The target was a bacterial GIY-YIG domain-containing protein. Its modelled binding site spread across strands and neighboring helices and took in the tail of the chain. The binder was a nanobody (VHH) of 118 residues. All structures and binding effects described here were computed, not measured.

Target sequence: MTQRNDPQSWYVYILQCSDRSLYTGIAKDLEKRVAQHNSGTGAKYTRGRTPVELVFVEGMRCHGDALRRECQIKRMSLAQKRKIIEAATF

Starting nanobody: EVQLVESGGGLVQPGGSLTLSCAASGSTSSIRNMAWYRQAPGKKRELVAGIYGRSIIVYMDSVKGRFTISRDNAKNSVYLQMNSLRAEDTAVYYCAALVILGGITYYWGQGTLVTVSS

Numbering runs sequentially along each chain and follows no antibody scheme. Every mutation was made in the nanobody, on the running best, which at first was the starting design.

## Mutant 1: I56→F/I104→A

I56 in CDR2 rested against target Y11 and V57. I104 in CDR3 touched target Q16 and V55, and its backbone hydrogen-bonded to Q16 and R20. When I56→F/I104→A was examined, predicted binding was greatly diminished. No reliable pose emerged, so neither the added ring nor the shortened side chain could be singled out.

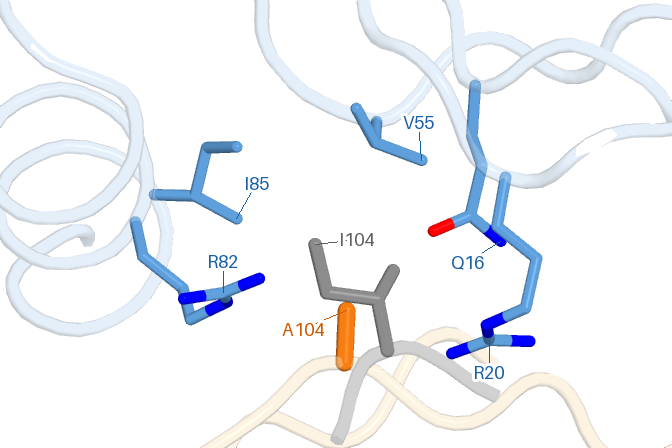
I104→A laid onto the earlier design's pose, with the old side chain gray, the new one orange, and target Q16, R20 and V55 blue. Dashes in these pictures mark polar contacts in a single prediction; the discussion ignores those that don't recur across predictions.

## Mutant 2: I31→F/Y106→V

I31 in CDR1 lay against target F90, while Y106 in CDR3 touched target E53 and hydrogen-bonded to the backbone of L54. Much weaker binding was computed for I31→F/Y106→V, and the complex could not be placed with confidence. Valine lacks tyrosine's hydroxyl and phenylalanine needs more room than isoleucine, so either mutation could have contributed.

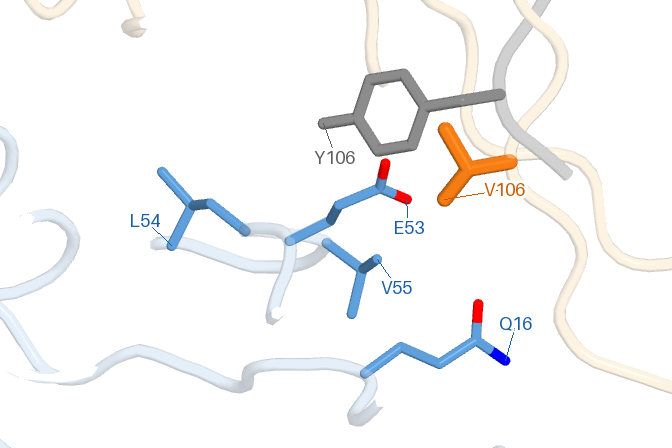
Y106→V with target E53, L54 and V55.

## Mutant 3: I56→L/I104→L

Leucine replaced two isoleucines, one beside target Y11 and V57, the other beside target Q16 and V55. In predicted binding, I56→L/I104→L left the nanobody roughly on par with the running best, and it was not kept. Both leucines retained the old contacts, with L56 adding target E58 and L104 adding target I85, although binder Y37 lost its hydrogen bond to target E53. Conserving size and hydrophobicity probably made the pair tolerable.

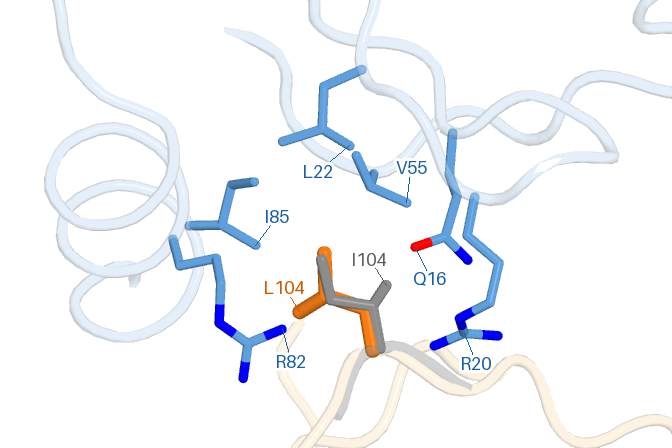
I104→L with target Q16, R20, V55 and I85.

## Mutant 4: R32→P

R32 in CDR1 leaned on target E86 and A88 and hydrogen-bonded to their backbones. Placed in the running best, R32→P seemed highly unfavorable to modelled binding, and no dependable pose was found. Proline cannot donate those hydrogen bonds, and its ring may also have distorted the loop.

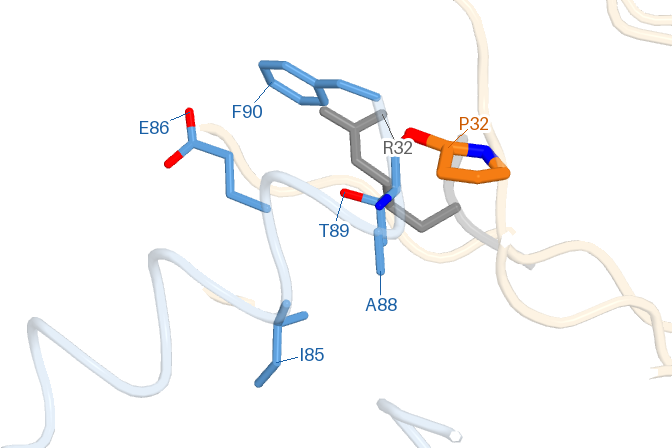
R32→P with target E86, A88 and T89.

## Mutant 5: I100→S

I100 in CDR3 sat against I85 and E86 on a target helix. When I100→S was examined, predicted binding was enhanced, and this mutant became the running best. Serine kept only the contact with target E86. A small polar group may have suited that acidic neighbor, but the contacts alone did not explain the gain.

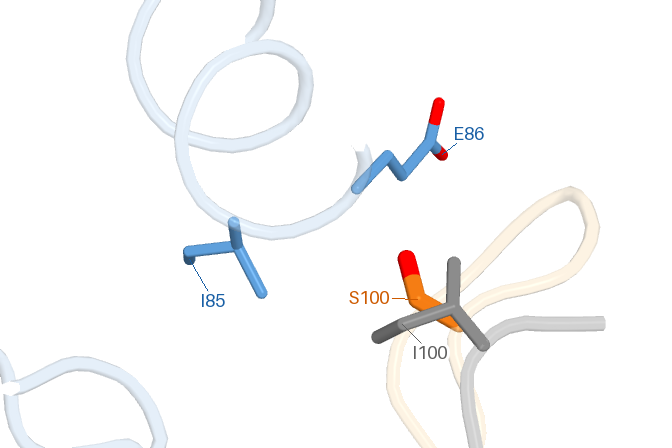
I100→S with target I85 and E86.

## Mutant 6: I56→Y

In the running best, I56 touched target Y11, V57 and E58. Weaker binding was computed for I56→Y. The tyrosine reached target G59 and hydrogen-bonded to its backbone but left Y11, and binder L47 and M60 lost contact with target E31. The larger ring may have shifted the nanobody at a cost that the new bond did not repay.

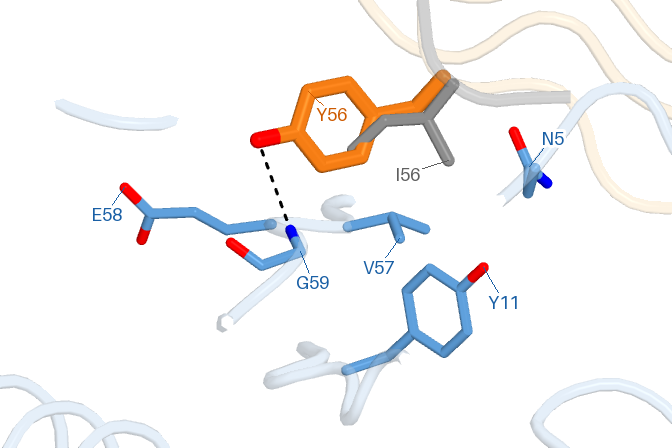
I56→Y with target Y11, V57, E58 and G59.

## Mutant 7: I31→E/G102→K

I31 met target F90, whereas G102 in CDR3 only grazed target E86. In predicted binding, I31→E/G102→K made the nanobody far inferior to the running best. The pose was too uncertain to interpret. A charge beside the target's aromatic ring and the loss of a flexible glycine were both plausible causes.

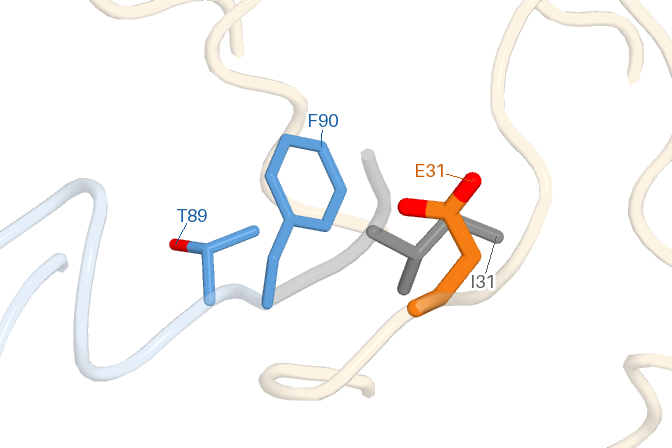
I31→E with target T89 and F90.

## Mutant 8: S100→R

S100 in CDR3 contacted target E86. Introduced into the running best, S100→R appeared unfavorable to computed binding. Arginine still touched E86 but formed no salt bridge with it, and binder Y37, L47 and Y106 each lost an interaction. The long side chain may have disturbed the fit without profiting from the opposite charge nearby.

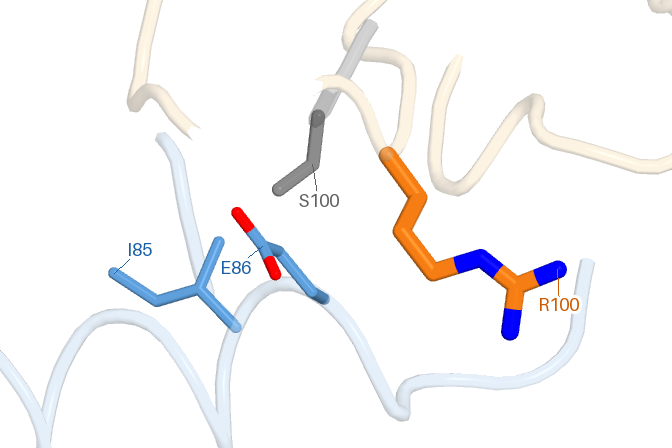
S100→R with target I85 and E86.

## Mutant 9: N33→V

N33 in CDR1 made only glancing contact with target L54, V55 and F90. On examination, N33→V enhanced predicted binding, and it joined S100 in the running best. Valine merely brushed target V55 and F90. Elsewhere, binder I104 gained target L22, while binder R32 lost its hydrogen bond to target A88. A nonpolar side chain presumably suited these hydrophobic surroundings better than an amide, which is costly to shield from water, though the direct contacts were too light to settle the matter.

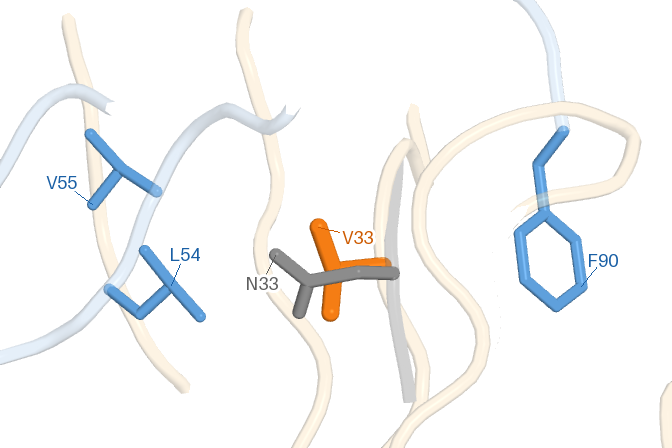
N33→V with target L54, V55 and F90.

## Mutant 10: R54→F

R54 in CDR2 held target T89 through both backbone and side-chain hydrogen bonding. Much weaker binding was computed for R54→F. The backbone bond survived and the ring lay against T89, but the side-chain bond was gone, as was the bond from binder R71 to the backbone of target F90. Nonpolar contact was apparently a poor substitute for arginine's polar tip.

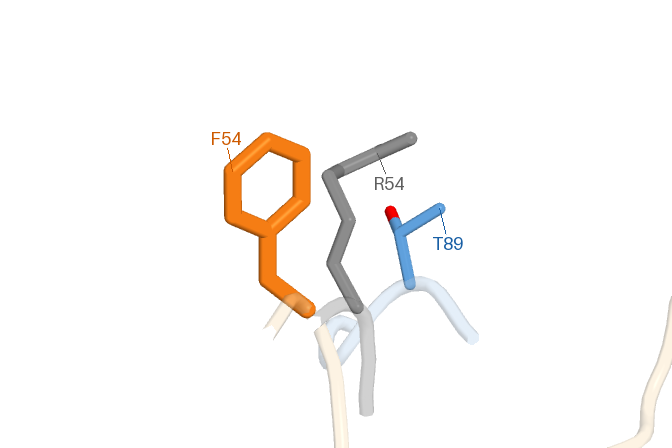
R54→F with target T89.

## Mutant 11: M34→D/V58→R

M34 in CDR1 touched target F90, and V58 in CDR2 touched target L30. For predicted binding, M34→D/V58→R left the nanobody far below the running best, with no trustworthy pose. Each mutation put a charge into a hydrophobic contact, which was probably costly, but their effects could not be separated.

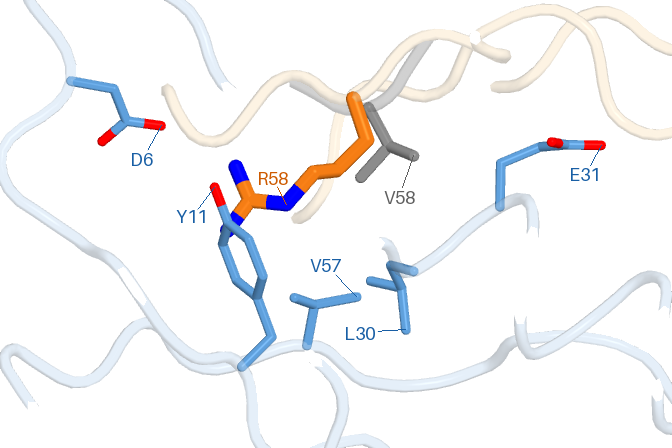
V58→R laid onto the earlier design's pose, with target Y11, L30 and E31.

## Mutant 12: S100→R/I104→L

S100 touched target E86. I104 nestled among target Q16, L22, V55, R82 and I85, with its backbone bonded to Q16 and R20. When S100→R/I104→L was examined, modelled binding was sharply diminished. Arginine stayed on target E86, but leucine touched only R82, I85 and E86, giving up the strand contacts and hydrogen bonds. Since L104 had been tolerated in mutant 3, this setting, with a bulky residue at 100, may have displaced CDR3.

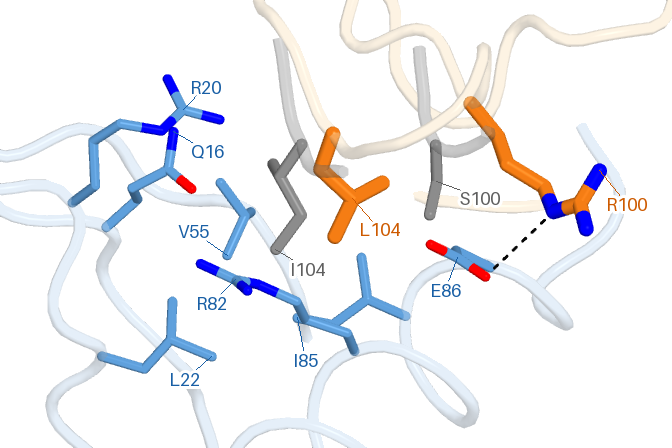
S100→R/I104→L with target Q16, R20, V55, I85 and E86.

## Mutant 13: R54→H

Histidine replaced the CDR2 arginine whose side chain and backbone both bonded to target T89. The computation gave weaker binding for R54→H. Only the backbone bond remained, and binder R71 again lost its bond to target F90. Histidine is polar but was perhaps too short to stand in for arginine. Together with phenylalanine, it suggested that the side-chain bond mattered.

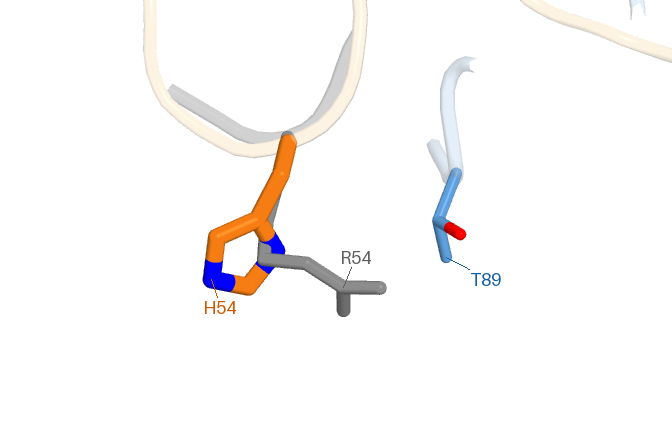
R54→H with target T89.

## Mutant 14: I31→Y

I31, the CDR1 neighbor of target F90, was now changed on its own. In expected binding, I31→Y made the nanobody far inferior to the running best. Tyrosine still lay against F90 and added a bond between their backbones, while binder R71 lost its bond to that residue. The contacts did not readily explain so large a drop, although a bulky ring may have crowded the target's tail.

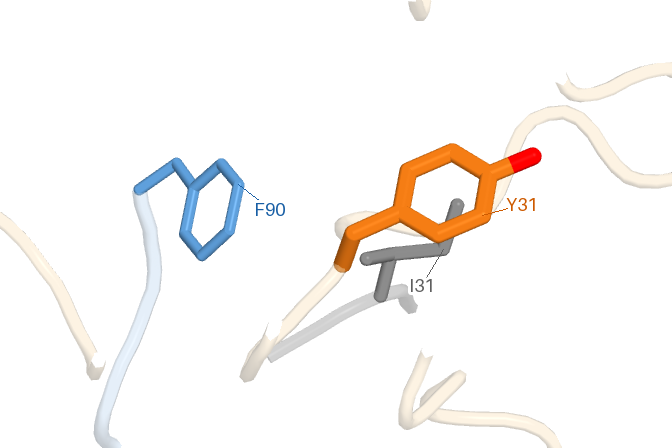
I31→Y with target F90.

## Mutant 15: G53→D

G53 in CDR2 skimmed target A88, T89 and F90. In the running best, G53→D seemed strongly unfavorable to predicted binding. Aspartate pressed against target A88 and hydrogen-bonded to the backbone of T89, while the bond from binder R71 to target F90 disappeared. There was probably little room for a side chain here, particularly a charged one that needs water around it.

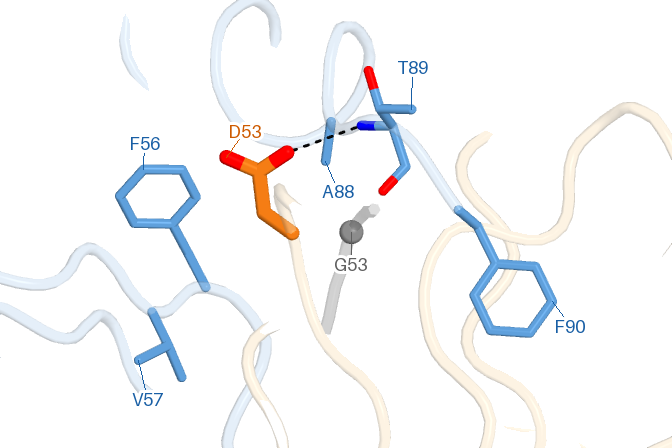
G53→D with target A88, T89 and F90.

## Mutant 16: L101→K

L101 in CDR3 had no consistent contact with the target. When L101→K was examined, predicted binding was essentially unaffected, and the running best stood. Lysine only brushed target E86 and probably remained in solvent. The bond from binder R71 to target F90 vanished here too, so its loss alone was unlikely to explain the earlier declines.

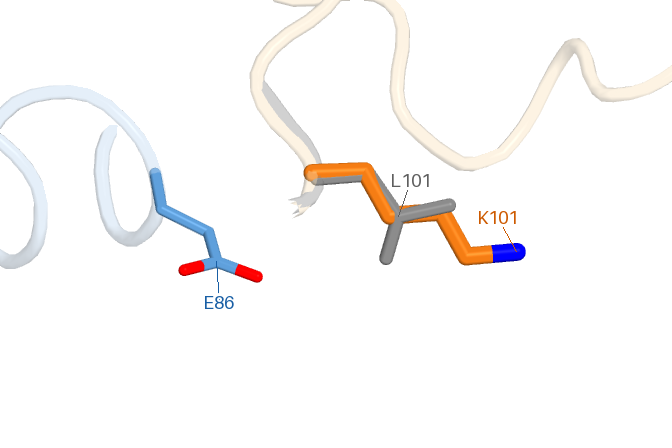
L101→K with target E86.

## Mutant 17: I31→Y/G103→A

I31 rested on target F90, and G103 in CDR3 made no lasting target contact. Far weaker binding was computed for I31→Y/G103→A, with no credible pose. The tyrosine had caused a large drop by itself, so this pair revealed little about alanine at 103.

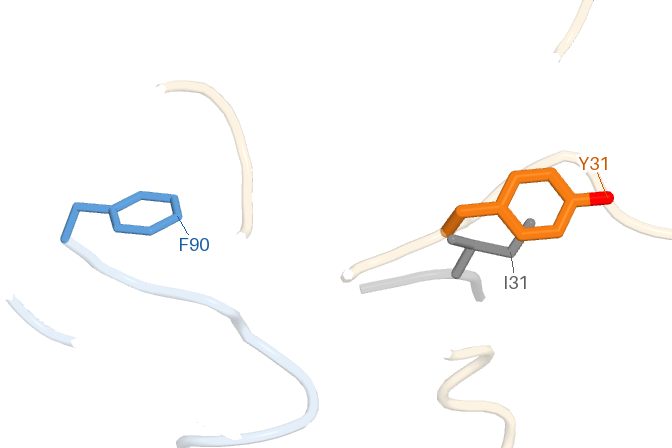
I31→Y with target F90.

## Mutant 18: Y59→T/S100→I

Y59 in CDR2 lightly touched target E31, and S100, here returned to its starting identity, contacted target E86. In predicted binding, Y59→T/S100→I made the nanobody superior to the running best, and both mutations were carried forward. Threonine still only grazed target E31, while isoleucine regained target I85. The backbone of binder I57 bonded to target R4, binder V58 moved from target L30 to E31, and binder M60 reached target V34. The smaller residue at 59 may have let this stretch settle differently, but neither mutation was tested alone in this background.

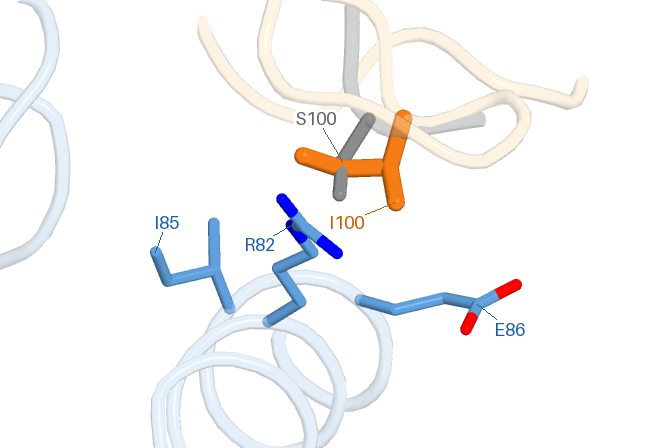
S100→I with target R82, I85 and E86.

## Mutant 19: R32→V

R32 now touched target E86 and T89 and hydrogen-bonded to the backbone of E86. Placed in the running best, R32→V appeared very unfavorable to computed binding. Valine touched target E86 and A88 but made no hydrogen bond. As with proline, the loss of a long hydrogen-bond donor was the likely reason.

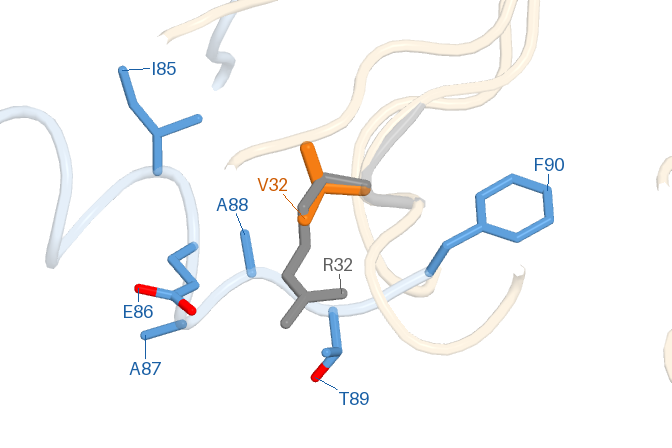
R32→V with target E86, A88 and T89.

## The overall best and the target's preferences

Mutant 18 was the overall best, with a confidently modelled interface and far better predicted binding than the start. Because position 100 had returned to isoleucine, it differed from the start only by N33→V/Y59→T, both at positions that scarcely touched the target.

Final nanobody: EVQLVESGGGLVQPGGSLTLSCAASGSTSSIRVMAWYRQAPGKKRELVAGIYGRSIIVTMDSVKGRFTISRDNAKNSVYLQMNSLRAEDTAVYYCAALVILGGITYYWGQGTLVTVSS

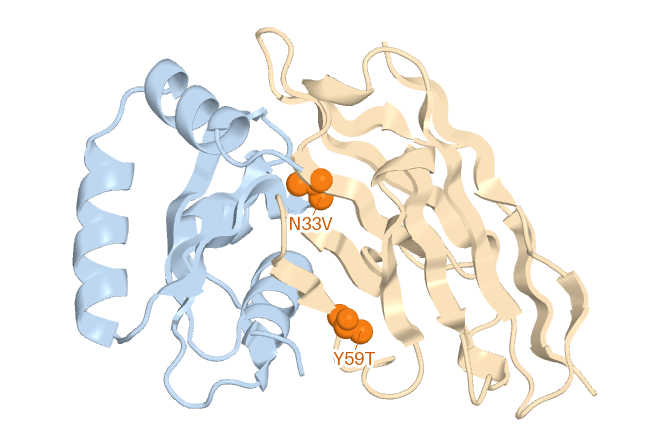
The whole final complex, with the target pale blue, the binder pale orange, and the side chains of N33→V/Y59→T as orange spheres.

The predictions favored a binder that enclosed the target's tail. Binder I31, M34, I51 and R71 surrounded target F90, while the long donors R32 and R54 bonded to target E86 and T89, with glycine at binder position 53 leaving room. On the target's strands, the interface rested on binder Y52, L98 and Y106, and on medium-sized aliphatic side chains at 56 and 104. Binder V58 and M60 met the helix bearing target E31, and framework R45 and K64 formed salt bridges with target E53 and E31, respectively.

Among the lighter contacts, the predictions favored valine at binder position 33, and threonine at 59 together with isoleucine at 100. Serine also served at 100, and position 101 accepted lysine. They disfavored tyrosine at 31 or 56, aspartate at 53, arginine at 100, and every replacement tried for R32 or R54. Charges in hydrophobic contacts also looked best avoided, although that evidence came only from paired mutations.